# Nanobody substitutions against a DUF4286 domain-containing protein

The site on this DUF4286 domain-containing protein mixes two kinds of chemistry. Its largely helical surface presents tyrosine, histidine and proline rings beside charged and amide side chains, so a binder must cover nonpolar faces while leaving polar groups a partner or access to water.

Target sequence: MIIYNVTIKVDWSIAEDWEKWMKEEYIPELLETGCFDKHQLVRLLQVDETEGPTYATQYYAPTLTKYDHYLQYYAPALRKKVTEKWGQKYVDFRTLMQVVE

Starting nanobody: QVKLQESGGGLVQPGGSLRLSCASSVPISSLQVIGWYRQAPGKQRELVAGIIKKIGDYYADSVKGRFTISRDDAKNTVFLQMNSLTTEDTAVYYCNALLRLGGDLYDYWGQGTQVTVSS

Co-folded model of the target and the binder:
Amino acid sequence: MIIYNVTIKVDWSIAEDWEKWMKEEYIPELLETGCFDKHQLVRLLQVDETEGPTYATQYYAPTLTKYDHYLQYYAPALRKKVTEKWGQKYVDFRTLMQVVE
Amino acid sequence: QVKLQESGGGLVQPGGSLRLSCASSVPISSLQVIGWYRQAPGKQRELVAGIIKKIGDYYADSVKGRFTISRDDAKNTVFLQMNSLTTEDTAVYYCNALLRLGGDLYDYWGQGTQVTVSS
Repeated sequence: MIIYNVTIKVDWSIAEDWEKWMKEEYIPELLETGCFDKHQLVRLLQVDETEGPTYATQYYAPTLTKYDHYLQYYAPALRKKVTEKWGQKYVDFRTLMQVVE
Repeated sequence: QVKLQESGGGLVQPGGSLRLSCASSVPISSLQVIGWYRQAPGKQRELVAGIIKKIGDYYADSVKGRFTISRDDAKNTVFLQMNSLTTEDTAVYYCNALLRLGGDLYDYWGQGTQVTVSS
């Protein structure tokens, strides 16, 4: 089981709209690719929120092969949607993890 | 099994145009993704353009505004119209598709067609 984790800090000015957009549009579209079986969206606690809240979206792929299909076929288009929608009002960081338990 | 056959490559002068075709053995509507990659000598294969089911068309920044992807469903064919070509577009162009069957994903590649942009 592979976890594709995206940690993202969003400006306060977009945080409410961004969370709604993530739940209603972006996450459903990303899951529709068939590369991931489930997700969770969490907010990080005990972090500096001066410029905005920090979230993590975790997408669970059953195999590294399905994650590689996401990267090859879908990631360029889906990442461009984030940039075109929100511009420079966010910063993100990606971590690929394997479940060890 | 999906078979993909490219055609339309060749030699062209800078500023010229070419149209690549990819004939598919299955309907384009049955594919999750179909599109074009290219590989220049000594470089990694890169995505050029794609038709992505339920998401839309994608273009790499380096070709946006110059290249257009399109399809003819009656002929099971995808096209890449390449305008304003430069020497930087010289590469082998590959048709590529992704099929979902029973929850599994399968990818298929054509043999490639050479595009050479030279004076």

Every structure and outcome here is computed, not measured. Numbering runs sequentially along each chain rather than by an antibody scheme. Each design is built on, and compared with, the incumbent, the best design so far.

## L98S and R100K

With L98S and R100K, both in CDR3, the design ranks far worse than the start. Binder L98 originally rests against target H69, Y73 and Y74, while binder R100 hydrogen-bonds to the target backbone at E32 and T33. The variant has no reliable pose. Serine offers little nonpolar surface and lysine has fewer hydrogen-bond donors than arginine, so either could be responsible.

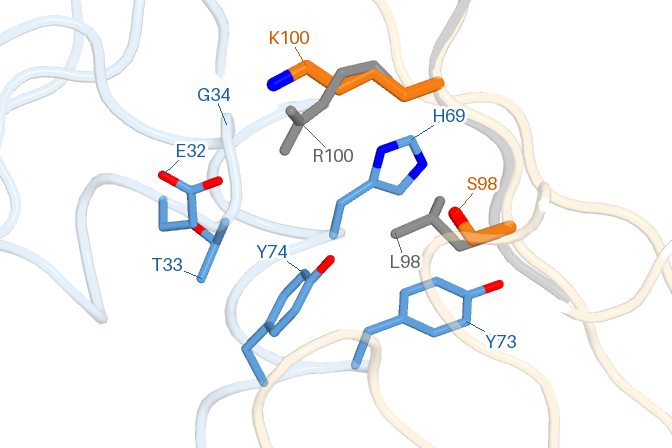
L98S and R100K on the earlier pose near target E32, T33, H69, Y73 and Y74, with old side chains gray, new ones orange and target residues blue. Throughout, dashed lines are the polar contacts of just the one model drawn; the text counts only contacts that most of the models share.

## Q32S and V33A

The CDR1 pair Q32S and V33A is predicted to boost binding greatly, and becomes the incumbent. Binder position 32 only grazes target Y74, before and after. Binder V33 contacts target Y73 and Y74, whereas alanine keeps only Y73.

The pose also shifts. In the binder framework, Y37 gains packing against target Y73 but loses its hydrogen bond to the target Q72 backbone. Binder L47 leaves target P76 to lie against Q72, bonding to it through its own backbone, and binder K54 loses its salt bridge to target E32. Smaller CDR1 side chains may let the framework seat better, though neither substitution can be credited alone.

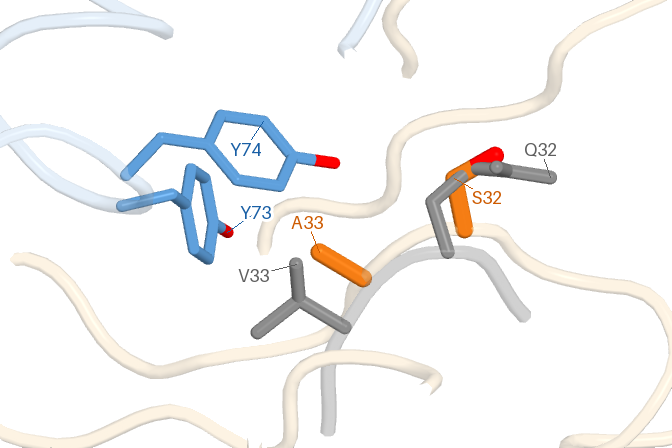
Q32S and V33A beside target Y73 and Y74.

## A33K and L105Y

Computed binding goes down sharply with A33K in CDR1 and L105Y in CDR3. In the incumbent, A33 meets target Y73, and L105 covers the target loop at G34 and C35. Both replacements are larger and may crowd these contacts, but the variant cannot be placed with confidence.

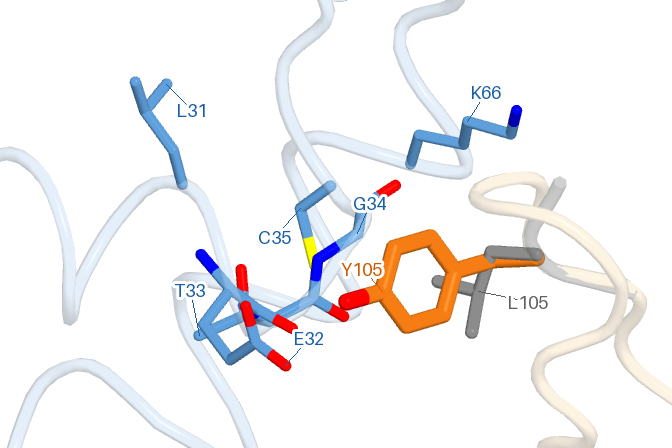
L105Y overlaid on the earlier pose, near target G34, C35 and K66.

## N96D and R100H

Together, the CDR3 substitutions N96D and R100H are computed to be strongly unfavorable. Binder N96 hydrogen-bonds to target Y73 through both backbone and side chain. The incumbent's R100 lies against target E32 and G34, forming a salt bridge and a bond to the backbone of E32. Aspartate removes a side-chain donor and adds charge, while histidine is shorter than arginine and mostly neutral. Either could undo these polar contacts, although no dependable pose confirms it.

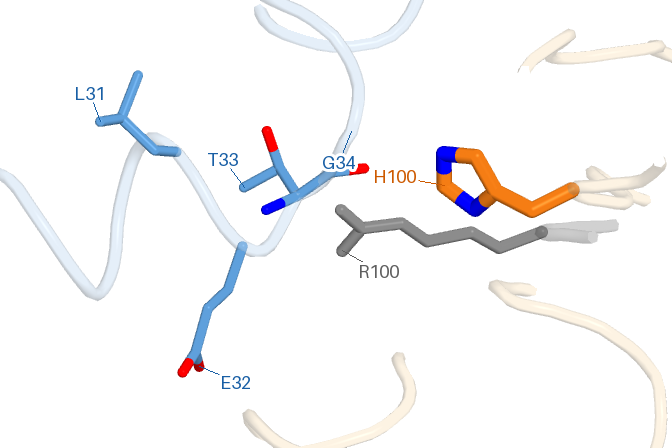
R100H beside target L31, E32, T33 and G34.

## L98V and L105S

L98V with L105S is expected to reduce affinity greatly. These CDR3 leucines cover separate target patches in the incumbent: H69 and Y73 for the first, G34 and C35 for the second. Valine shortens the reach and serine gives up hydrophobic bulk, so lost packing plausibly explains why no clear binding mode emerges.

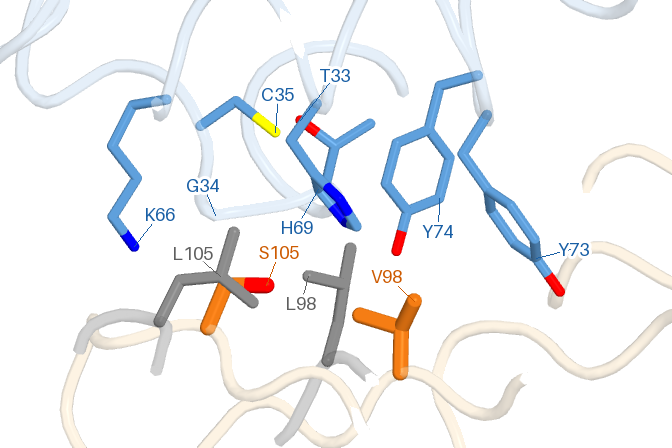
L98V and L105S with target G34, C35, H69 and Y73.

## I55L and N96G

The design carrying I55L in CDR2 and N96G in CDR3 ranks far worse. Binder I55 contacts target Y74 and A77, and leucine keeps its size while moving the branch point. Glycine removes the amide that bonds to target Y73 and loosens the backbone. That looks the harsher change, but the pose is unresolved and the effects cannot be separated.

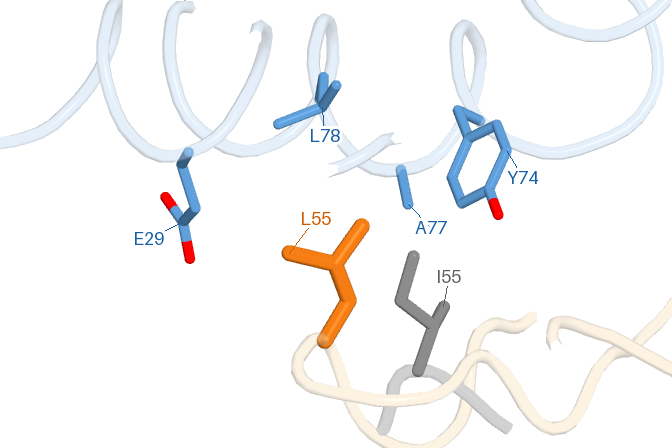
I55L among target E29, Y74, A77 and L78.

## I52K and L98G

Pairing I52K with L98G is predicted to diminish binding severely. Binder I52, in CDR2, sits against target Y73 and Y74, and binder L98 also contacts Y73. Adding a charge at one position and deleting the side chain at the other probably strips nonpolar cover from these rings. No trustworthy pose remains.

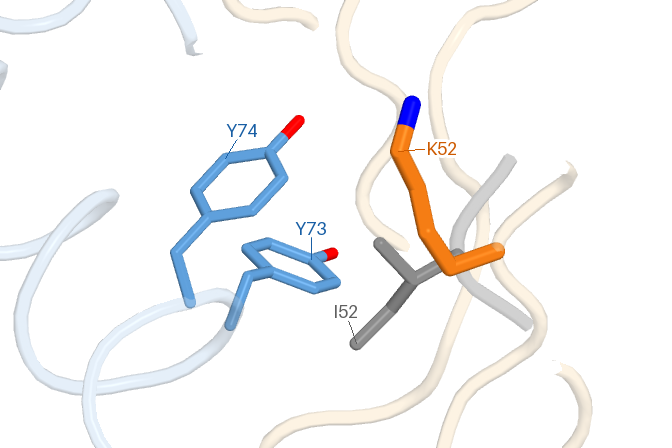
I52K superimposed on the earlier pose beside target Y73 and Y74.

## G35R and R100N

With G35R in CDR1 and R100N in CDR3, computed binding goes down steeply. Binder G35 lies at the very edge of contact with target Y73, where arginine may not fit. Asparagine at binder position 100 cannot retain the salt bridge to target E32. Both explanations rest on the incumbent, since the variant's placement is uncertain.

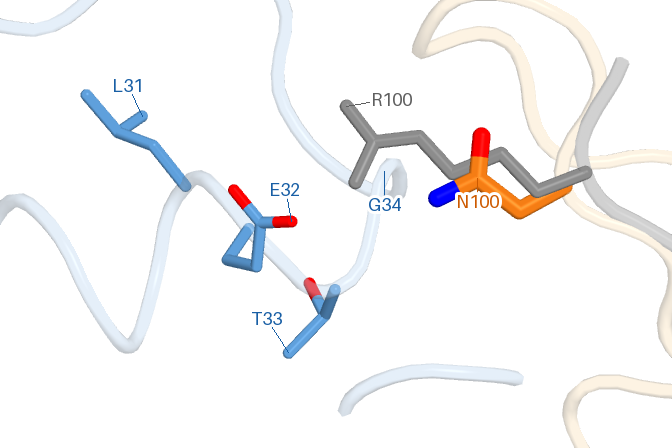
R100N on the earlier pose, with target L31, E32, T33 and G34.

## I52E and D107N

I52E plus D107N is computed to be highly unfavorable, and yields no credible pose. Glutamate puts a carboxylate where isoleucine meets target Y73 and Y74, likely at a cost in lost hydration. Binder D107, in CDR3, touches and hydrogen-bonds to target H69. Asparagine could still form such a bond, but lacks the charge that may strengthen it.

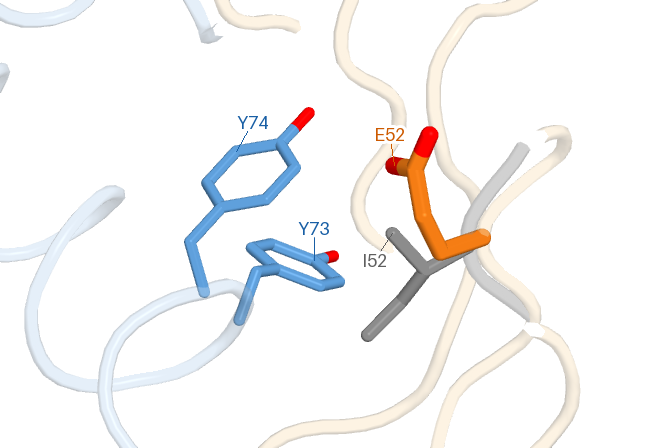
I52E laid onto the earlier pose near target Y73 and Y74.

## S32E and L105V

Introducing S32E and L105V is expected to reduce affinity substantially. Binder S32 only brushes target Y74, so its contacts say little about glutamate there. Valine at binder position 105 stays hydrophobic but may fall short of target G34 and C35. The modelled complex is too uncertain to settle this.

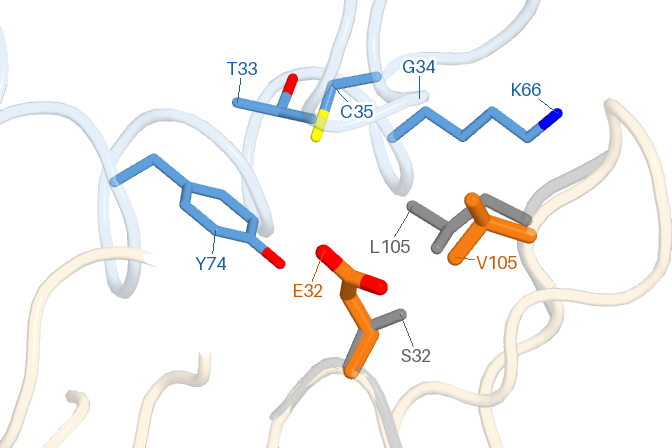
S32E and L105V on the earlier pose, near target G34, C35 and Y74.

## G35F and Y58F

G35F combined with Y58F ranks far worse. Binder Y58, in CDR2, leans on target P76, and phenylalanine preserves its ring while dropping the hydroxyl. Replacing binder G35 with a whole ring next to target Y73 seems more disruptive, though there is no reliable pose to show a clash.

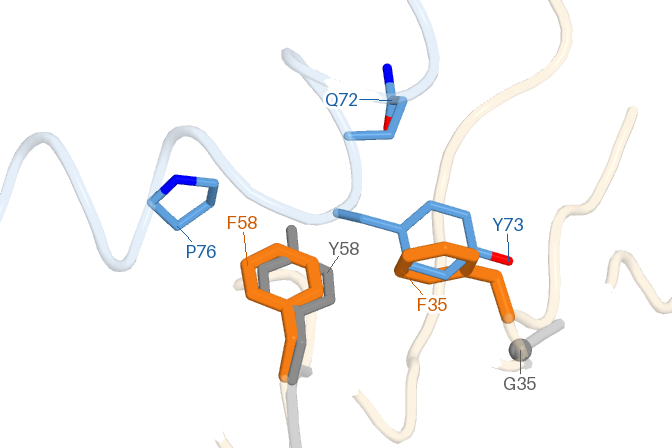
G35F and Y58F overlaid on the earlier pose with target Q72, Y73 and P76.

## Y58F and D107Y

Y58F, now with D107Y, is predicted to diminish binding greatly. Tyrosine replaces the compact carboxylate bonded to target H69 with a bulky neutral ring, which could explain the lack of a settled pose. Because Y58F occurs in both this design and the previous one, a cost near target P76 also remains possible.

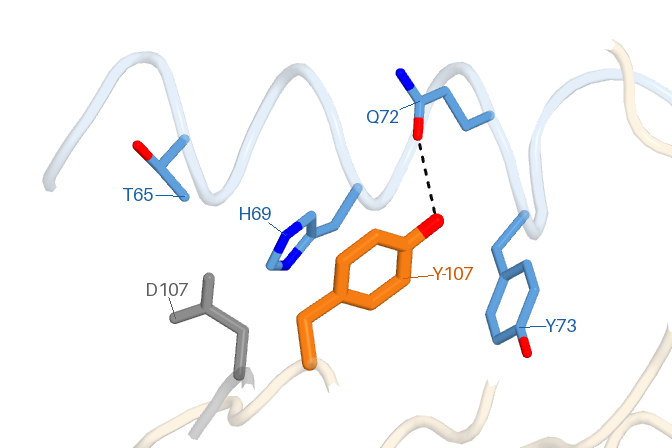
D107Y beside target T65, H69, Q72 and Y73.

## K53R and Y58H

Computed binding goes up with the CDR2 pair K53R and Y58H, and both join Q32S and V33A in the new incumbent. Binder position 53 makes no persistent target contact as lysine or arginine. Histidine at position 58 rests on target P76 as tyrosine does, so a smaller ring can keep that packing. The contacts do not explain the gain or show which substitution supplies it.

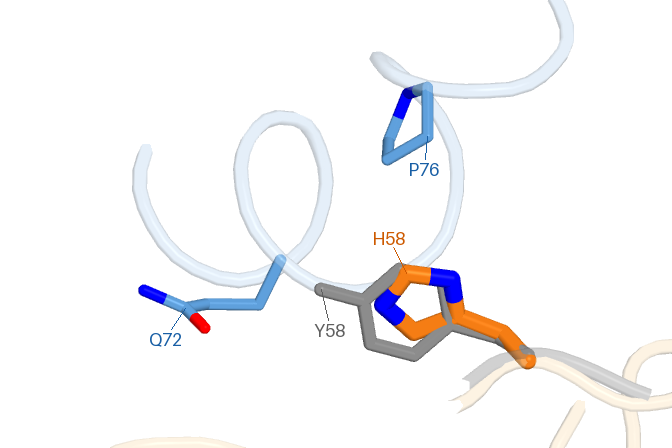
Y58H with target Q72 and P76.

## S32K and I52S

Against the new incumbent, S32K with I52S is computed to be very unfavorable. Lysine adds length and charge where serine scarcely reaches target Y74. Serine at binder position 52 gives up the hydrocarbon that covers target Y73 and Y74. The pose is unreliable, but the result agrees with the lysine and glutamate variants in suggesting that position 52 prefers a nonpolar side chain.

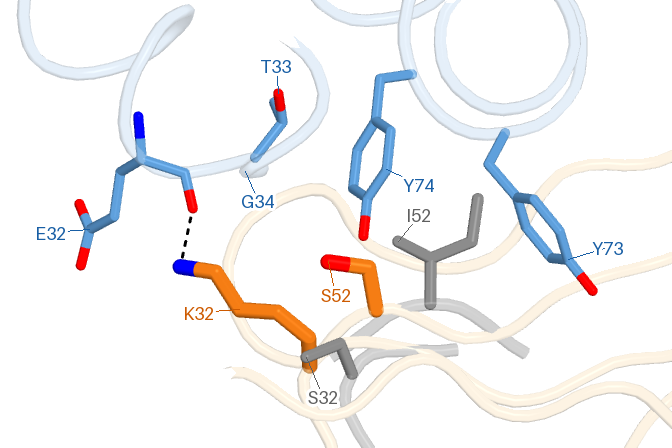
S32K and I52S near target E32, Y73 and Y74.

## G35A and D107F

G35A and D107F together are expected to reduce affinity sharply, leaving no well-defined pose. In this incumbent, the backbone of binder G35 hydrogen-bonds to target Y73, so even an added methyl might disturb the fit. Phenylalanine at binder position 107 cannot reproduce the side-chain hydrogen bond to target H69.

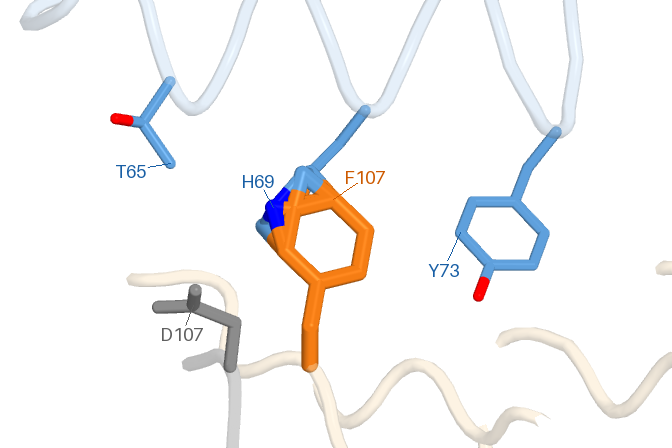
D107F beside target T65, H69 and Y73.

## H58M and L98T

The design with H58M and L98T ranks far worse. Methionine exchanges the ring on target P76 for a flexible chain, and threonine is shorter and more polar than the leucine against target H69 and Y73. Lost packing would fit all the smaller residues tried at binder position 98, although this variant also lacks a convincing pose.

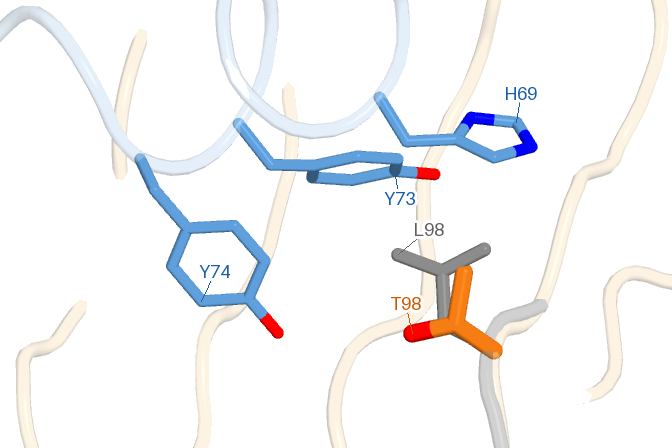
L98T on the earlier pose, near target H69, Y73 and Y74.

## Q32S, V33A, K53R and Y58H together

The best design overall carries Q32S, V33A, K53R and Y58H. It ranks far better than the start, and its interface is predicted with moderate confidence.

Final sequence: QVKLQESGGGLVQPGGSLRLSCASSVPISSLSAIGWYRQAPGKQRELVAGIIRKIGDHYADSVKGRFTISRDDAKNTVFLQMNSLTTEDTAVYYCNALLRLGGDLYDYWGQGTQVTVSS

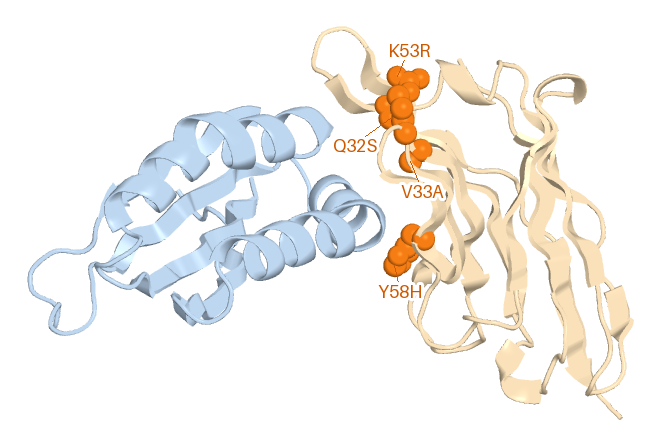
The whole final complex, with the target pale blue, the binder pale orange and side chains that differ from the start as orange spheres.

The predictions favor a binder that surrounds target Y73. Binder A33, Y37, L47, I52 and L98 supply packing, while the G35 backbone and N96 supply hydrogen bonds. This suggests keeping binder positions 32, 33 and 35 small, 52 and 98 large and aliphatic, and 96 a neutral amide.

Around that center, the favored design pairs binder R100 with target E32 and binder D107 with target H69. It also places leucine 105 over target G34 and C35, isoleucine 55 against target Y74 and A77, and a ring at position 58 on target P76.

The predictions argue against adding bulk or charge at the small CDR1 positions, shortening the aliphatic contacts or making them polar, and replacing binder N96, R100 or D107. Every substitution comes paired with another, so each single-position preference remains an inference.